# Nanobody variants against a PPOX class F420-dependent oxidoreductase

The target is a PPOX class F420-dependent oxidoreductase from Actinomycetota: MDTAELLAARTHGVLVTLKRDGRPQLSNVVYHFDGDRILVSVTDDRAKTRNLRRDPRVSFHVTSEDYWTYVVVEGDAELSEVAGDPHDSTVDELVELYRSIQGEHSDWSDFRRAMVAERRVVLRIPVERTYGQV

The starting nanobody, numbered sequentially along its chain: ELQLVESGGGLVQAGGSLTVSCAASGDTFDILTMGWSRQAPGKERELVAEISDFFYVNYADTVKGRFTISRDNAKNTLYLQMNSLKPEDTAMYYCAAAGEGNIGGQFDHWGQGTQVTVSG

All structures and binding outcomes here are a computer model's predictions, not measurements.

## Val57→Thr

Does a hydroxyl help at position 57, in the binder's CDR2 loop?

Prediction: The mutant scores level with the start. Thr57 keeps valine's backbone hydrogen bond to target Gln102 and adds another through its side chain, which may only repay the cost of shedding water. Val57 stays.

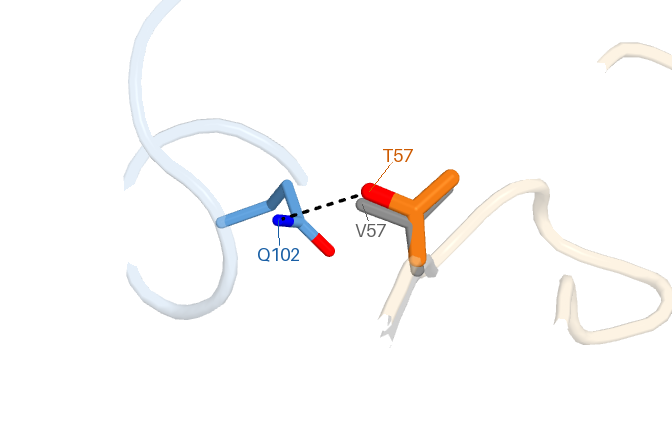
Val57→Thr beside target Gln102, with the old side chain gray, the new one orange and target residues blue. Dashes in these pictures mark polar contacts in a single prediction; the description keeps to bonds found in a majority of the models.

## Phe55→Tyr

What does a hydroxyl do on this CDR2 ring?

Prediction: The modelled interface improves greatly. Tyr55 retains the backbone hydrogen bond to target Tyr98 and the contacts with Phe111, Ala114 and Met115. It also touches and hydrogen-bonds to target Glu118, suggesting that tyrosine suits a nonpolar patch with an acidic edge. This becomes the working design.

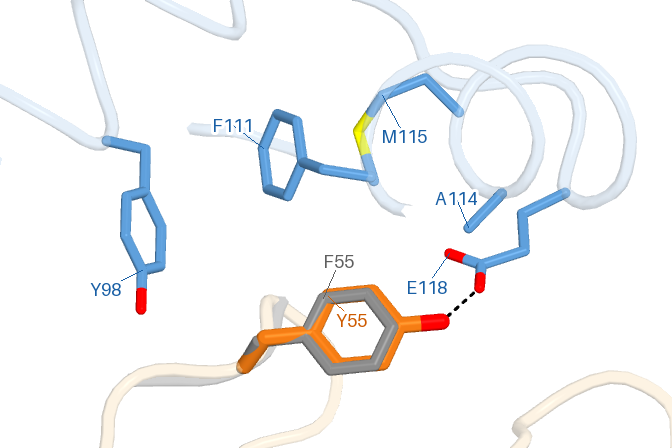
Phe55→Tyr with target Tyr98, Phe111, Ala114, Met115 and Glu118.

## Phe54→Trp + Gly101→Asn

How does a larger CDR2 ring fare alongside an amide in CDR3?

Prediction: The pair is predicted to impair binding. Trp54 occupies phenylalanine's largely hydrophobic pocket, adding target Ile101 and a hydrogen bond to Ser41, but binder Tyr56 loses contact with target Tyr98. Position 101 only grazes the target either way. Crowding is plausible, though neither change is isolated, and both are dropped.

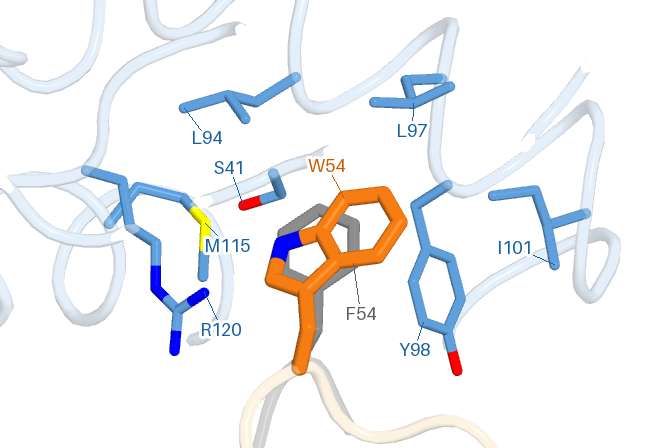
Phe54→Trp among target residues including Ser41, Leu94, Tyr98 and Ile101.

## Tyr55→Trp + Gly101→Tyr

What about more aromatic bulk in both loops?

Prediction: This mutant scores below the working design. Trp55 still hydrogen-bonds to target Glu118, but trades packing against Met115 and Glu118 for His105. Binder Tyr101 merely brushes target Leu26 and Asn28. The indole may fit less snugly, although either change could be responsible. Neither is kept.

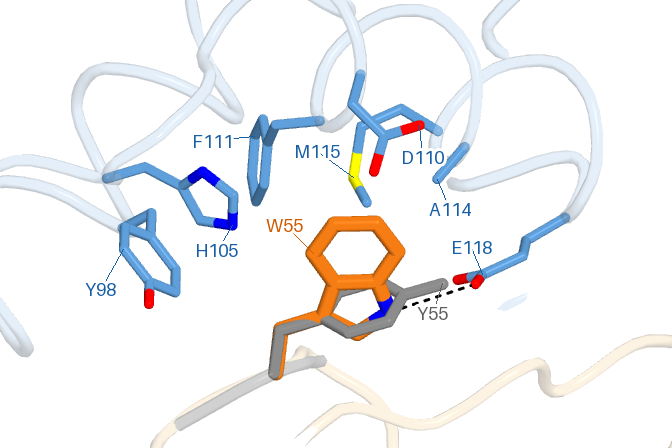
Tyr55→Trp with target residues including His105, Met115 and Glu118.

## Tyr56→Leu + Asn102→Ser

What happens when a side chain shrinks in each of CDR2 and CDR3?

Prediction: Predicted affinity increases. Leu56 meets the same target residues as tyrosine: Val30, Tyr98, Ile101 and Gln102. Ser102 forms a backbone hydrogen bond to target Asn28, which asparagine hardly reached, and binder Glu100 settles against target Ser27. Leucine may suit its mostly nonpolar patch better, but this mutant alone cannot assign credit. Both changes join the working design.

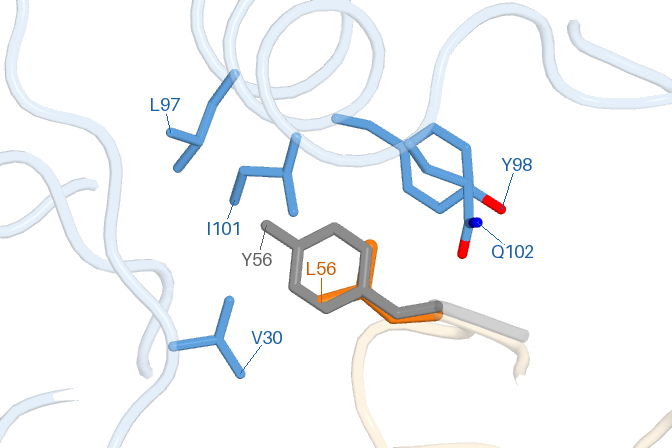
Tyr56→Leu with target Val30, Leu97, Tyr98, Ile101 and Gln102.

## Tyr55→Thr

Can a smaller hydroxyl-bearing residue serve at binder position 55?

Prediction: The modelled interface deteriorates sharply. Threonine keeps only the backbone hydrogen bond to target Tyr98, losing Phe111, Ala114, Met115 and Glu118. The ring apparently both covers this helical surface and carries the hydroxyl to its partner. Tyr55 remains.

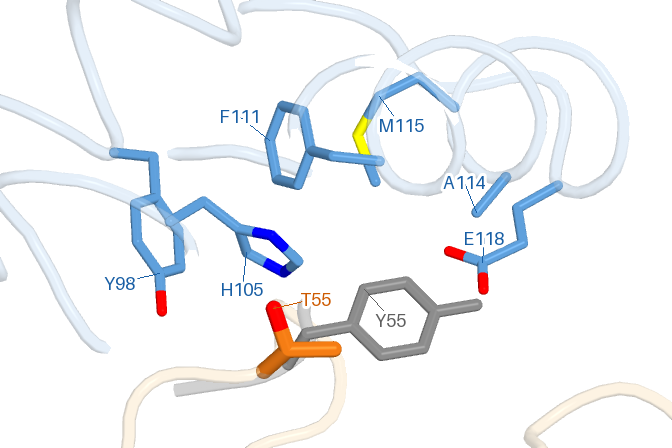
Tyr55→Thr with target residues including Tyr98, Phe111 and Glu118.

## Asp53→Gly

What follows from exchanging a CDR2 charge for flexibility?

Prediction: The mutant is far inferior by the score. Asp53 forms salt bridges with target Arg46 and Arg120, whereas glycine preserves just the backbone hydrogen bond to Arg120. Lost charge pairing probably matters, and binder Phe29 and Asn73 also give up contacts. Asp53 is retained.

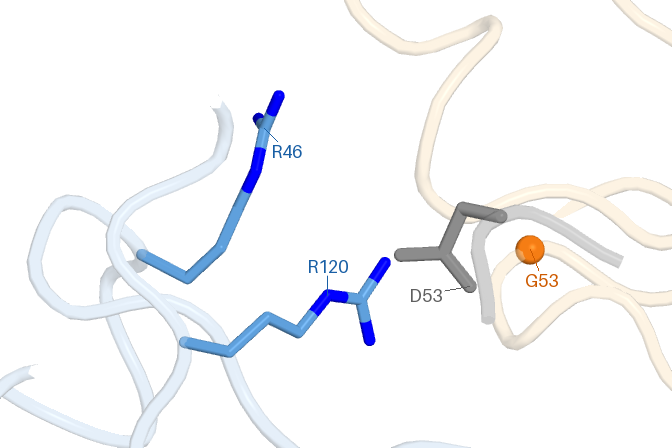
Asp53→Gly beside target Arg46 and Arg120.

## Ser102→Leu

Does a hydrophobic side chain suit this CDR3 position?

Prediction: Predicted affinity decreases. Leucine loses serine's backbone hydrogen bond to target Asn28, and binder Glu100 loses a hydrogen bond to target Ser27. A bulky nonpolar group may unsettle the loop along this polar strand, so Ser102 stays.

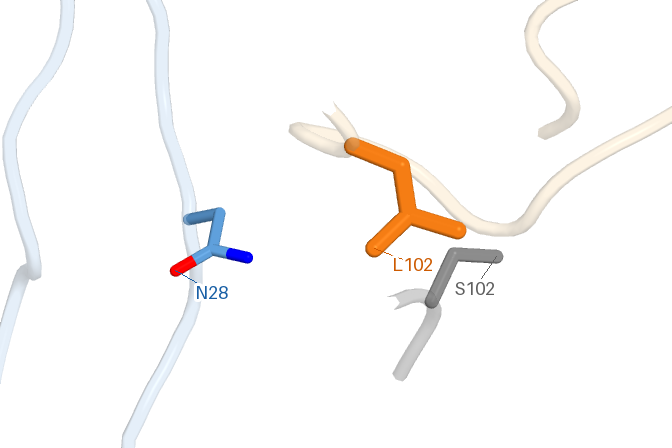
Ser102→Leu near target Asn28, with the old binder laid onto the new pose.

## Ser102→Asn

What if binder position 102 returns to asparagine?

Prediction: Predicted binding is essentially unchanged. Here asparagine makes the same backbone hydrogen bond to target Asn28 as serine. This points to Leu56 as the main source of the earlier paired gain. The working design keeps Ser102.

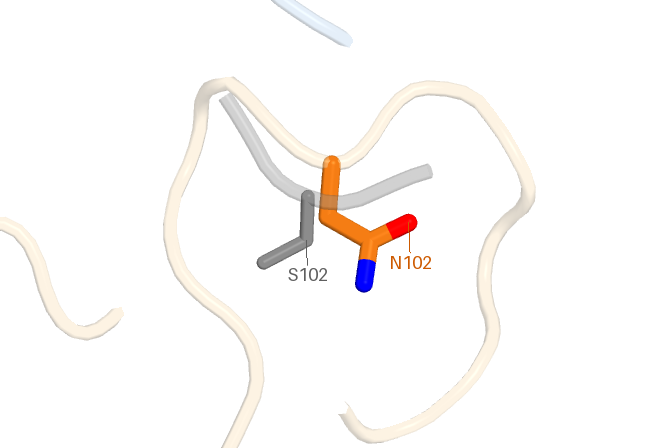
Ser102→Asn, with no target residue close enough to be drawn.

## Phe54→Tyr

How does the pocket around binder Phe54 respond to a hydroxyl?

Prediction: The change is predicted to impair binding. Tyrosine keeps the ring's contacts, adds target Arg120 and hydrogen-bonds to the backbone of Leu94 and Tyr98. Elsewhere, binder Phe29 parts from target Asp45, and Ser102 loses its bond to target Asn28. Burying a polar group may cost more than the new bonds return. Phe54 stays.

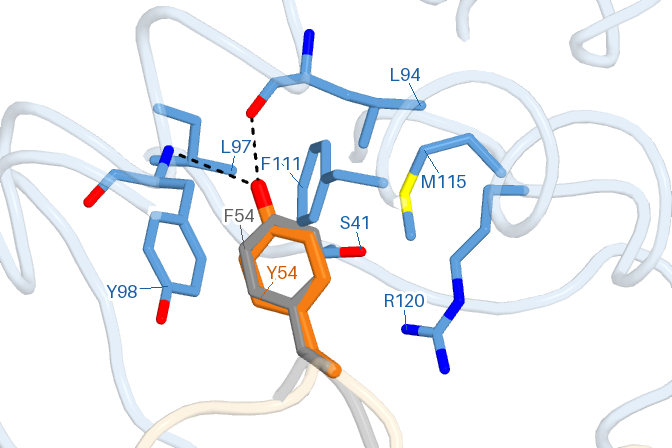
Phe54→Tyr among target residues including Leu94, Tyr98 and Arg120.

## Leu32→Asn + Leu56→Phe

What comes of making one leucine polar and another aromatic?

Prediction: The pair is inferior by the score. In CDR1, Leu32 skims target Arg46 and Lys48, while Asn32 has no lasting partner. Phe56 touches the same target residues as leucine, so the contacts offer no clear explanation. Both leucines remain.

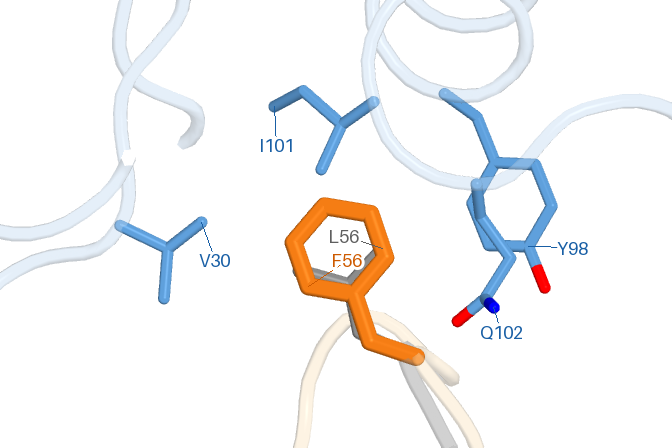
Leu56→Phe with target Val30, Tyr98, Ile101 and Gln102.

## Asp53→Gln

Can a neutral polar residue stand in for the CDR2 aspartate?

Prediction: Predicted affinity decreases steeply. Glutamine hydrogen-bonds to target Arg120, but the salt bridges to Arg46 and Arg120 vanish. Together with the glycine mutant, this suggests that the site favors negative charge over polarity alone. Asp53 stays.

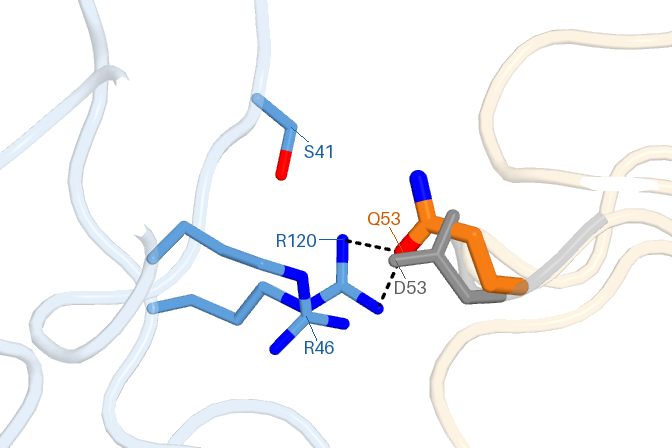
Asp53→Gln with target Ser41, Arg46 and Arg120.

## Gly105→Phe

What does a ring do in place of this CDR3 glycine?

Prediction: It is predicted to improve binding. Glycine makes no consistent contact, whereas Phe105 lies against target His12, Gly13 and Asn28. The flat ring probably extends the interface over these strands, where target Gly13 leaves room. Phe105 enters the working design.

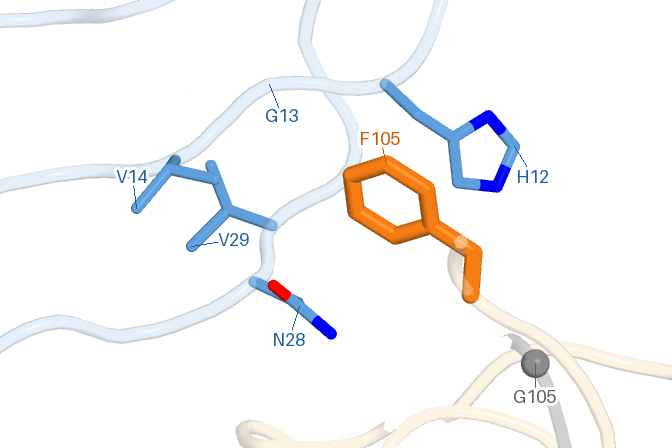
Gly105→Phe with target His12, Gly13, Val14, Asn28 and Val29.

## Leu56→Arg

How does a long, positive side chain fare at binder position 56?

Prediction: The mutant scores far below the working design. Arginine keeps target Ile101 and reaches Thr11, but abandons Val30, Tyr98 and Gln102. Its charge seems poorly matched to the greasy patch that leucine covers. Leu56 is retained.

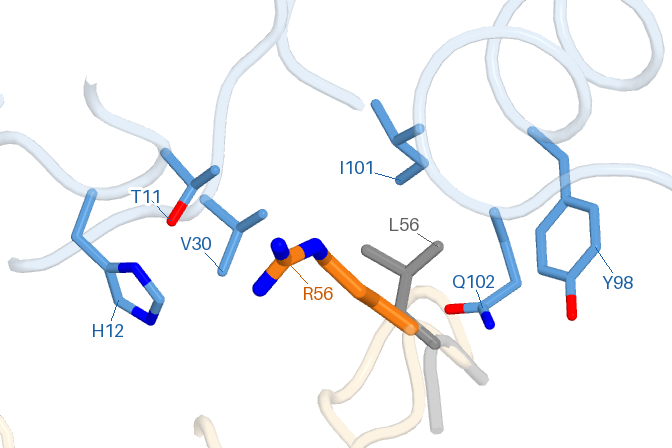
Leu56→Arg with target residues including Thr11, Val30, Tyr98 and Ile101.

## Leu32→Ile + Phe105→Asp

What results from a leucine isomer in CDR1 and an acid in CDR3?

Prediction: The modelled interface deteriorates. Ile32 loses leucine's contact with target Asn28, and Asp105 holds none of the ring's contacts. Binder Glu100 also loses a backbone hydrogen bond to target Asn28 and a salt bridge to Arg46. Removing the ring is a likely cause, but the changes are not separated. Neither is adopted.

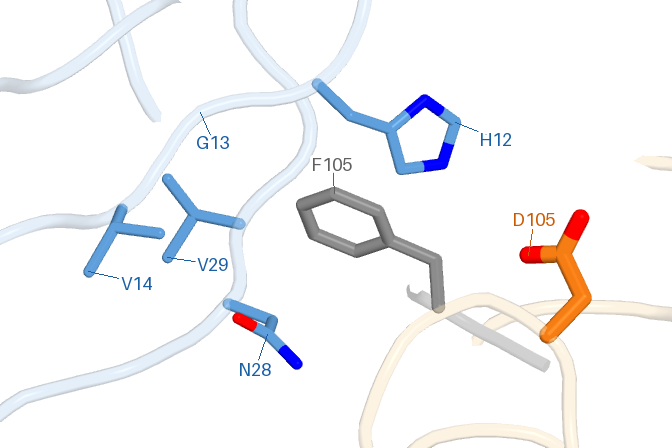
Phe105→Asp with target His12, Gly13, Val14, Asn28 and Val29.

## What the target wants from a binder

The best design combines Phe55→Tyr + Tyr56→Leu + Asn102→Ser + Gly105→Phe. It scores far above the start, with a confidently predicted interface.

Its sequence is: ELQLVESGGGLVQAGGSLTVSCAASGDTFDILTMGWSRQAPGKERELVAEISDFYLVNYADTVKGRFTISRDNAKNTLYLQMNSLKPEDTAMYYCAAAGEGSIGFQFDHWGQGTQVTVSG

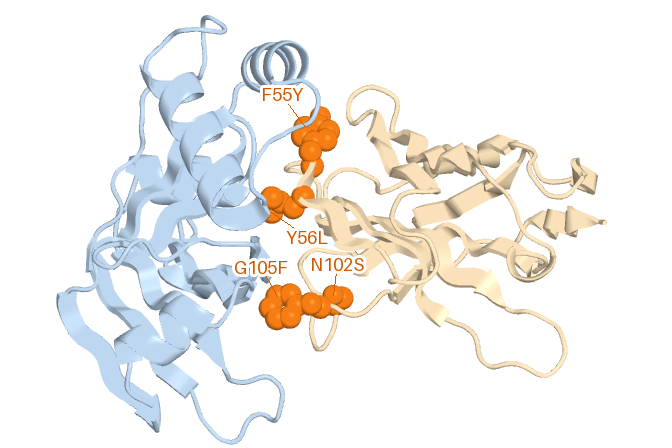
The final complex, with the target pale blue, the binder pale orange and side chains that differ from the start as orange spheres.

The predictions favor an interface carried by the binder's CDR2: an acidic Asp53 facing target Arg120, a nonpolar Phe54 in the pocket, Tyr55 offering a ring and a hydroxyl to target Glu118, and a compact, hydrophobic Leu56. In CDR3, they favor Phe105 over the target's strands and a small polar residue at 102, with Glu100 pairing with target Arg46 and Lys48. Binder position 57 accepts valine or threonine.

They weigh most heavily against removing the charge at binder position 53, removing the ring at 55 or placing arginine at 56. Tyrosine at 54 and leucine at 102 are also disfavored. Tryptophan at 54 or 55 and aspartate at 105 look unpromising, although each appears only alongside another change.